# Designing a minibinder against a Haloferax DUF7344 protein

A phenylalanine juts from a helix of the target, a DUF7344 domain-containing protein from Haloferax, with aliphatic side chains around it. A 70-residue minibinder lays its first and third helices across this patch. All structures and binding outcomes here come from computation, and none was measured.

Target, possibly one domain of the protein: MAREMGGQETDAGGVFEALANPAQRELLFALADANPVDDETLDPAELLTSDGEVDIPERTQIGLYHVHLPKLDEFGFIRWDRENGQICTGDGWNDVAPVLDVIRENEERFPEGVL

Starting binder: QPEFESEEQKLFFKIMSNLAKYLVEFNKGKLTEEEVIELIKEEMSDEEFEKYKEFIEGMVKVMFKFIKKQ

The two are predicted to dock like this:
């Protein structure tokens, strides 16, 4: 039970794990692109909604709220307000940025839709 | 495990998953940068490695951001 710290400890290995997962990667990129200022909170389902769509699919919502948000919050990359269903960047967010940068710098090496 | 629609999606997942695995030993000082690259290279073909070498090297270099310097 060594992870009962109650703090915002960043697991460095967790950043690569999070960005390996397509759903978690998509959310983290969307959050980075939204570029929230101060303590602005955002609706994670809206972040993942394509322009012109109303809602993400139900199975995607289940994964988002029951698997991905809890994991990203535990790693400290986001802070998740479960009561209001909103997120903001967490104390570990600066560990995400350099990995995102490398992915974006190499985006053209991958066929469209891969990343 | 995730369902992948292309070999490139599978390869990206594999590279990132391997980096997550090797970062633990890298932070302990038990692996060098070159050793991490060699371990990743061993899990793909020579053709795959040449195609994604710059991406792999960039990822390995960013691992230095996670080392606690004395």
């Amino acid at each position: 039970m060594a992870r009962e710290m109650g703090g915002q400890e960043t697991d460095a290995g967790g950043v690569f794990e999070a960005l390996a997962n397509p759903a978690q990667r998509e959310l983290l990129f969307a959050l980075a692109d939204a570029n929230p200022v101060d303590d602005e909170t955002l609706d994670p389902a809206e972040l993942l909604t394509s322009d012109g769509e109303v809602d993400i699919p139900e199975r995607t919502q289940i994964g988002l709220y029951h698997v991905h948000l809890p994991k990203l919050d535990e790693f400290g990359f986001i802070r998740w307000d479960r009561e209001n269903g909103q997120i903001c960047t967490g104390d570990g967010w600066n560990d995400v940025a350099p990995v995102l940068d490398v992915i974006r710098e190499n985006e053209e090496r991958f066929p469209e839709g891969v990343l | 495990q995730p369902e992948f629609e292309s070999e490139e999606q599978k390869l990206f997942f594999k590279i990132m998953s391997n980096l997550a695995k090797y970062l633990v030993e890298f932070n302990k000082g038990k692996l060098t940068e070159e050793e991490v690259i060699e371990l990743i290279k061993e899990e793909m073909s020579d053709e795959e490695f040449e195609k994604y070498k710059e991406f792999i090297e960039g990822m390995v270099k960013v691992m230095f951001k996670f080392i606690k310097k004395q």

Each design is compared with its parent, the best so far, and every replacement is in the binder.

## Helix 3 and the hydrophobic patch

What does S6M/E8Y/F55L do? Binder Ser6 grazes target Val114, Glu8 touches target Pro111 and Val114, and Phe55 nestles among target Val102, Ile103, Asn106 and Phe110. Predicted affinity decreases sharply, with no reliable placement of the binder. Leucine may underfill the ring's space, but the other replacements could contribute.

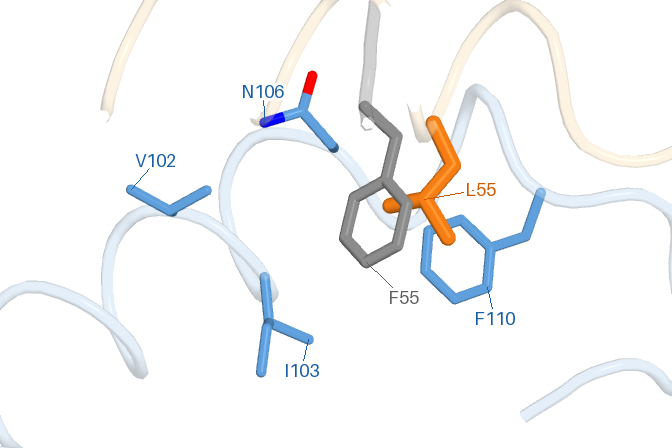
F55L beside target Val102, Ile103, Asn106 and Phe110, with the old side chain gray, the new one orange and target residues blue. Each close-up shows one of several predicted models, with close polar atoms joined by dashes; the discussion ignores those that don't recur across predictions.

How does K51L/M59L fare? Binder Lys51 brushes target Arg109, while Met59 reaches target Phe16, Val99, Val102 and Ile103. The design underperforms in silico. Leu51 stays marginal and Leu59 keeps only Phe16 and Val102, suggesting that a branched chain lacks methionine's reach.

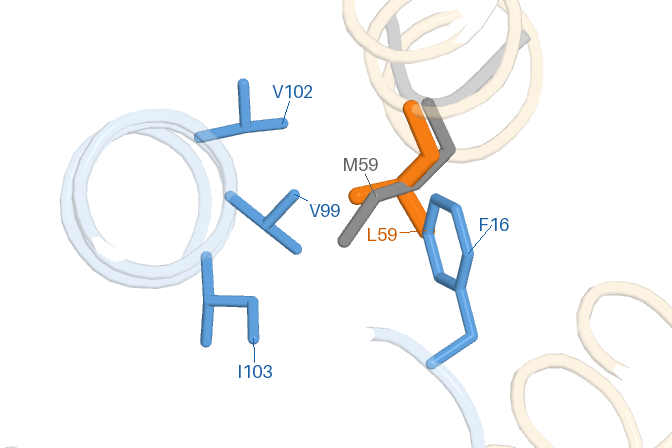
M59L with target Phe16, Val99, Val102 and Ile103.

What about F55L/V62A, changing the same binder ring along with Val62, which rests on target Pro98? Predicted binding is much weaker, and the pose is uncertain. Both replacements shrink hydrophobic side chains, which probably leaves gaps.

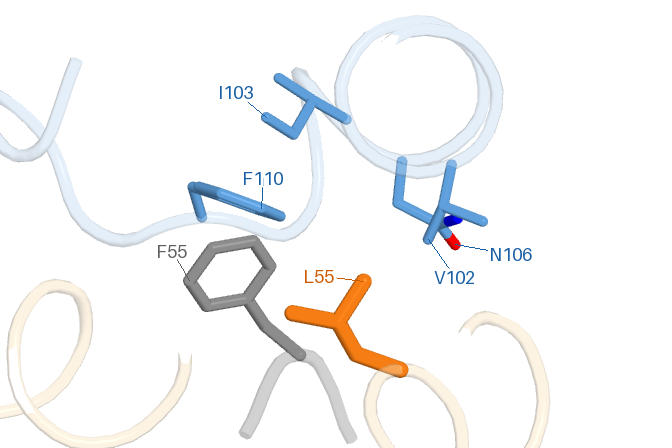
F55L with target Val102, Ile103, Asn106 and Phe110.

What follows from E54V/F66M? Binder Glu54 forms a salt bridge with target Arg109, and Phe66 covers target Ala12, Val15, Phe16, Asp95 and Val99. Predicted affinity increases, making this the parent. Val54 lies against Arg109 without the bridge, and Met66 retains Ala12, Phe16 and Asp95. Methionine may fit more easily, but the contacts do not explain the gain.

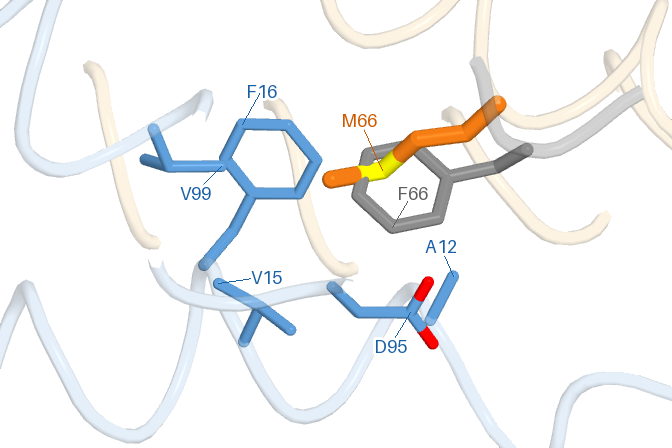
F66M with target Ala12, Val15, Phe16, Asp95 and Val99.

Next, E8V/M66V: what happens when binder Glu8, beside target Pro111 and Val114, and the new Met66 both become valine? The modelled interaction gets far weaker and has no dependable pose. Valine is short and favors helices less, which could matter at either position.

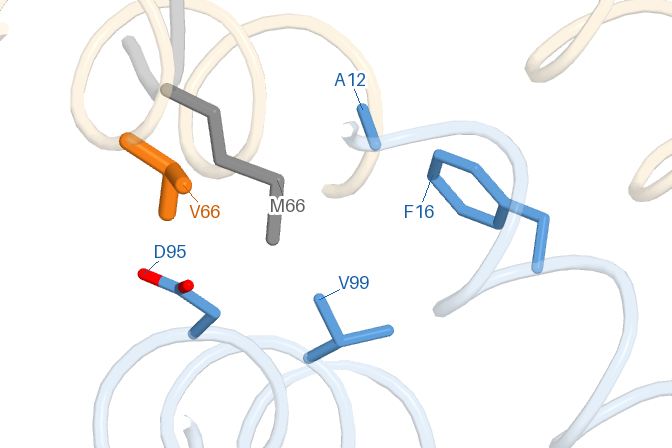
M66V with target Ala12, Phe16, Asp95 and Val99.

## Helix 1 and its neighbors

What does Q9D do alone? Binder Gln9 hydrogen-bonds to the backbone of target Gly113 and touches Val114. The replacement is predicted to impair binding severely. Asp9 keeps the Val114 contact but loses the bond, plausibly because it is shorter and cannot donate a hydrogen bond.

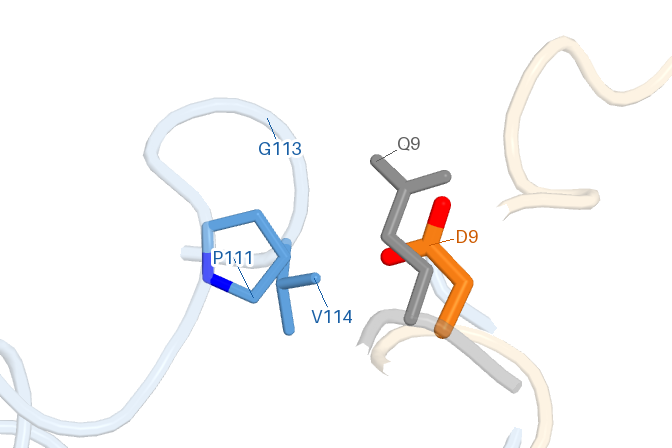
Q9D with target Pro111, Gly113 and Val114.

How about E8D/F12N/M59Q? Binder Glu8 borders target Pro111 and Val114, Phe12 sits among target Arg25, Ile103, Phe110 and Leu115, and Met59 meets target Phe16, Val99 and Val102. Predicted affinity decreases steeply, leaving no credible pose. Polar amides in largely greasy surroundings are a likely cause.

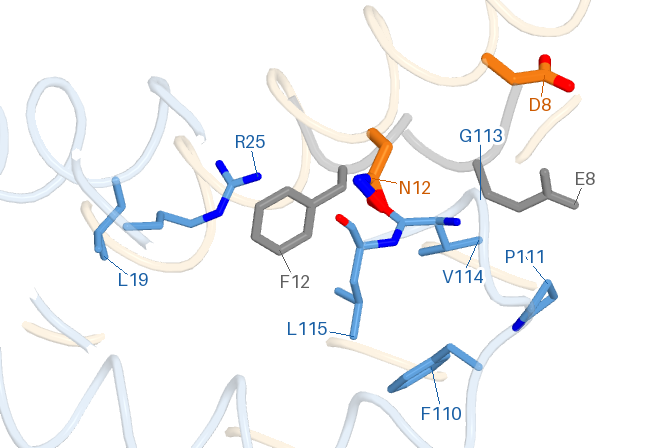
F12N and E8D near target Arg25, Phe110, Pro111, Val114 and Leu115.

What is the effect of M16F/A20F? Binder Met16 contacts target Phe16, Leu19 and Ala20, while binder Ala20 faces target Phe16 and Glu17. The design underperforms badly in silico, and its position is unresolved. Rigid rings may crowd helices that already lie close together.

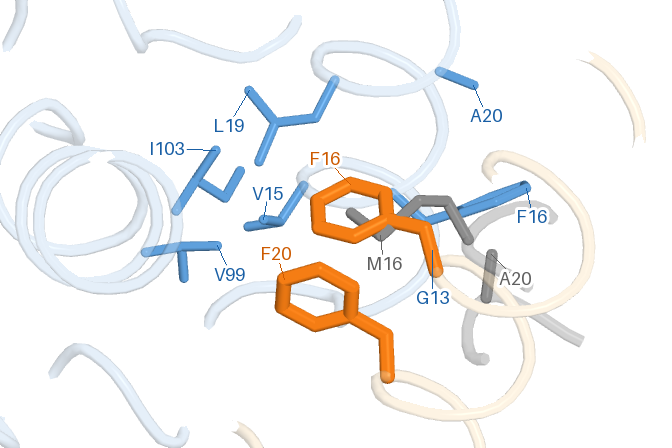
M16F and A20F near target Gly13, Phe16, Leu19 and Ala20.

Where does F13Y/S17M/G58Q lead? Binder Phe13 touches target Ala20, Ser17 skims that same residue, and Gly58 hardly reaches target Val102. Predicted binding is stronger, and all three replacements carry forward. Tyr13 keeps its contact, Met17 spans target Glu17 and Ala20, and Gln58 leans on Val102 while hydrogen-bonding to target Asn106. Filling vacant space probably helps, though no replacement can be credited alone.

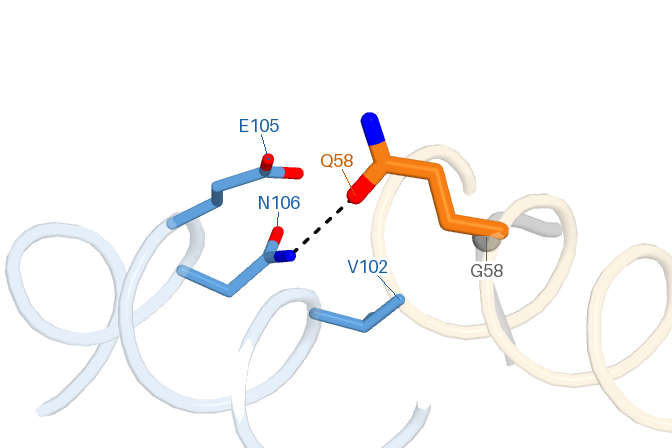
G58Q with target Val102, Glu105 and Asn106.

What comes of Q9M/F12G? Binder Gln9 bonds to target Gly113, and Phe12 occupies the pocket by target Ile103 and Phe110. The modelled interaction gets much weaker, with no trustworthy arrangement. Methionine cannot supply the amide's bond, and glycine presumably empties the pocket and loosens the helix.

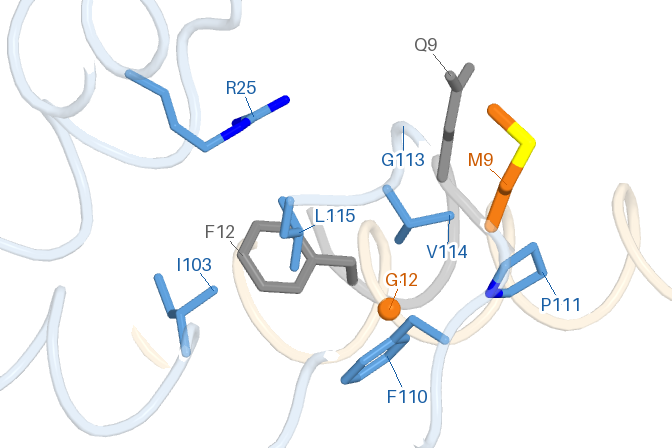
F12G and Q9M near target Arg25, Ile103, Phe110, Gly113 and Leu115.

How does L23Y perform? In this parent, binder Leu23 touches target Gly13 and Phe16. The replacement is predicted to improve binding and joins the parent. Tyr23 lies over target Ala12 and Gly13, whose small size may leave a flat shelf suited to a ring.

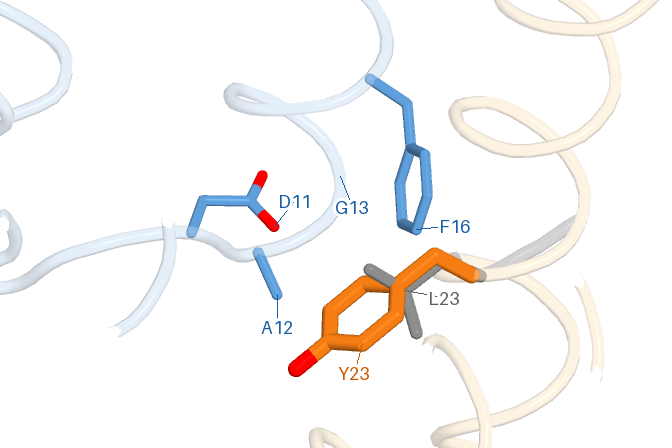
L23Y with target Asp11, Ala12, Gly13 and Phe16.

## The rim and the target's terminal loop

What does Q9D do in this parent, where binder Gln9 still bonds to target Gly113? Predicted affinity decreases, less drastically than before. The bond disappears, Asp9 only grazes target Val114, and binder Glu8 loses hold of it, suggesting a looser grip on the loop.

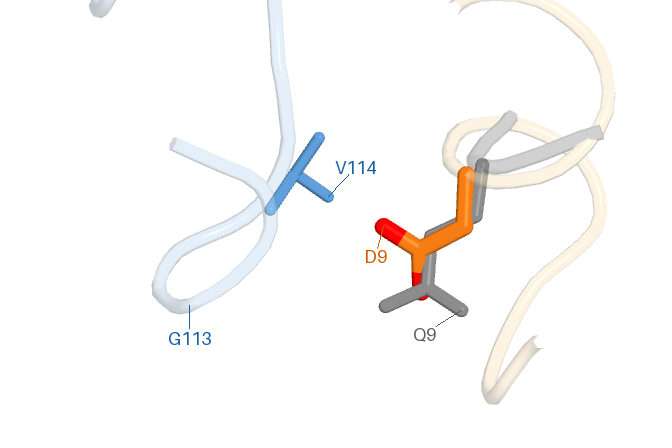
Q9D with target Gly113 and Val114.

Does K69R matter, given that binder Lys69 scarcely meets target Asp95? Predicted binding is essentially unchanged, so the parent stays. Arg69 forms a salt bridge with Asp95, but competition from water may cancel its benefit.

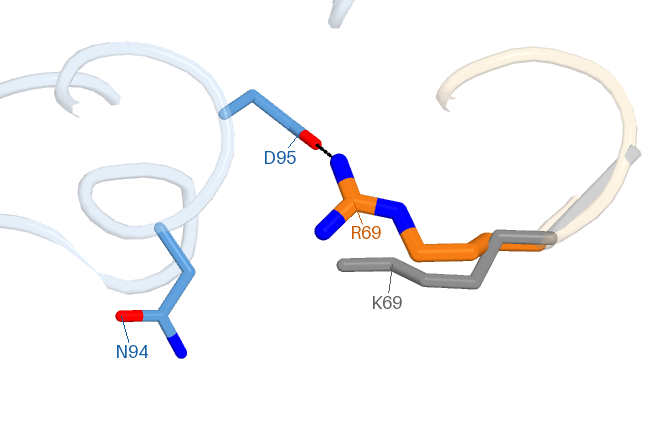
K69R with target Asn94 and Asp95.

What about E8Q/F55M? Binder Glu8 adjoins target Pro111 and Val114, and Phe55 fills the space by target Val102, Ile103, Asn106 and Phe110. The design underperforms in silico. Gln8 meets target Gly113 and Val114, Met55 shifts to Phe110 and Val114, and binder Gln9 loses its bond. The ring may be what holds this region in register.

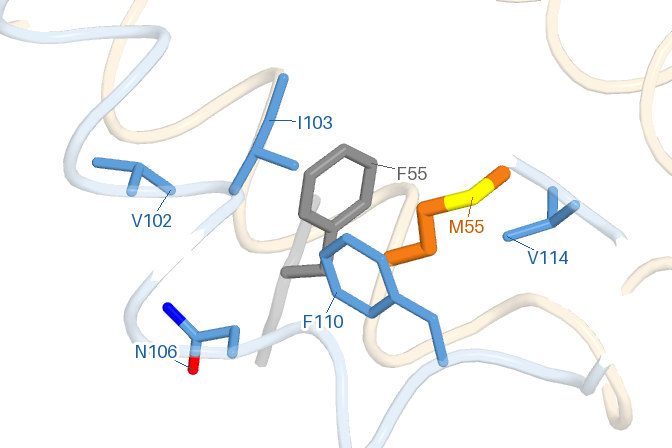
F55M with target Val102, Ile103, Asn106, Phe110 and Val114.

What happens with E5K, at a binder loop residue that has no lasting target contact? Predicted affinity holds steady, and the replacement is dropped. Lys5 also stays clear of the target, which probably explains why reversing the charge matters little.

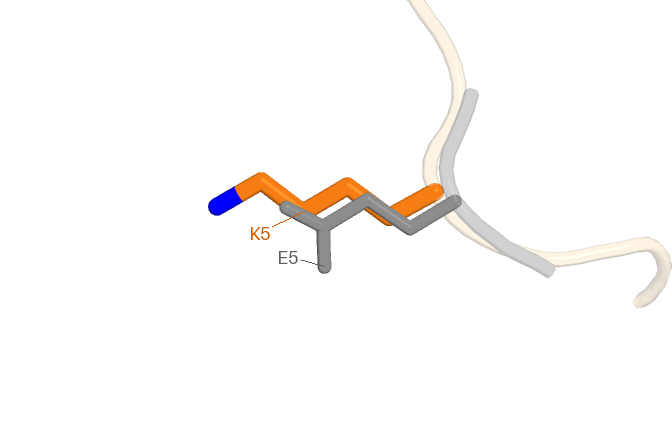
E5K, with no target residue near enough to draw.

How does P2I/Q9D/K51I compare? Binder Pro2 touches target Pro22, Gln9 bonds to target Gly113, and Lys51 brushes target Arg109. The modelled interaction is about as strong as the parent's, and the design is not kept. Asp9 again loses the bond, but Ile2 reaches target Asn21 and Pro22, and Ile51 meets target Pro111. The added packing may offset the loss.

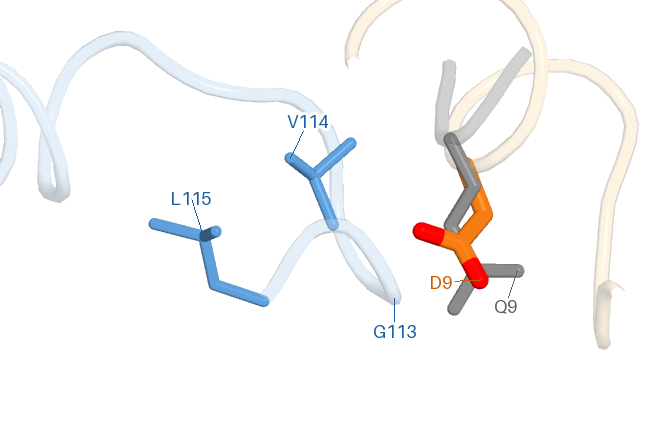
Q9D with target Gly113, Val114 and Leu115.

What does Y13H/M66L/K69R bring? Binder Tyr13 contacts target Ala20, Met66 now touches target Ala12, Phe16 and Val99, and Lys69 skims target Asp95. The design performs on a par in silico, so the parent remains. His13 keeps Ala20, Leu66 meets Phe16 and Asp95, and Arg69 bonds to Asp95 and the backbone of target Asn94. These edge positions seem fairly tolerant.

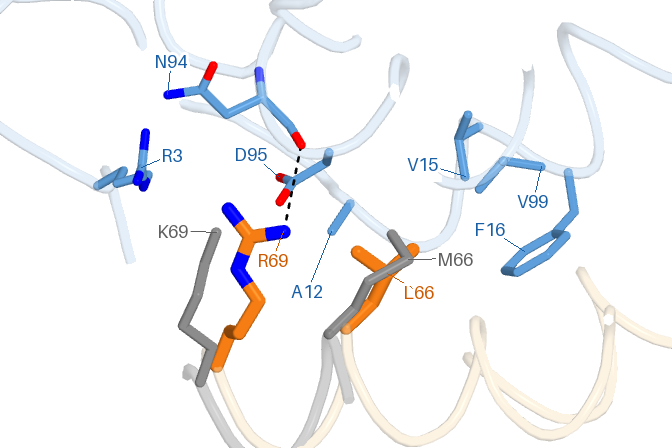
M66L and K69R near target Ala12, Phe16, Asn94, Asp95 and Val99.

## The whole interface

The best design carries F13Y/S17M/L23Y/E54V/G58Q/F66M. Its predicted binding is far stronger than the starting binder's, and its interface is modelled with confidence.

Its sequence: QPEFESEEQKLFYKIMMNLAKYYVEFNKGKLTEEEVIELIKEEMSDEEFEKYKVFIEQMVKVMFKMIKKQ

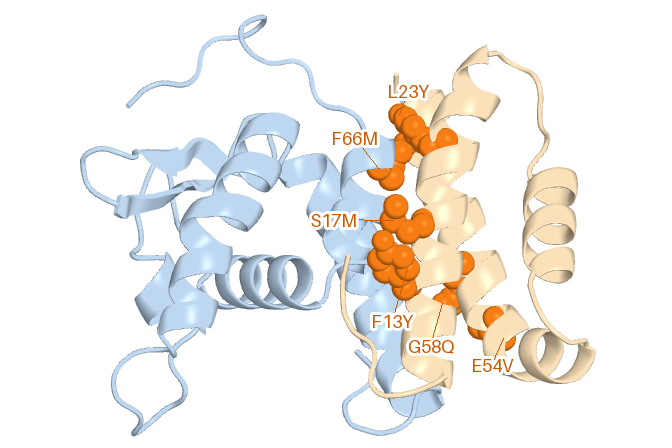
The final complex, with the target pale blue, the binder pale orange and side chains that differ from the start as orange spheres.

The predictions favor a hydrophobic center: binder Phe12 and Phe55 beside target Ile103 and Phe110, and flexible methionines at binder positions 16, 59 and 66 around target Phe16, although position 66 appears to accept leucine. Most of this evidence comes from combined replacements.

Around that center, the predictions favor binder Tyr23 over target Ala12 and Gly13, and binder Gln9 bonded to the target's Gly113 backbone. Binder Met17 and Gln58, which arrived together with Tyr13, extend the contact surface. Salt bridges at the rim show no clear predicted benefit. The changes to avoid are smaller or polar side chains in the center, rings at binder positions 16 and 20 together, and aspartate at position 9 without compensating changes.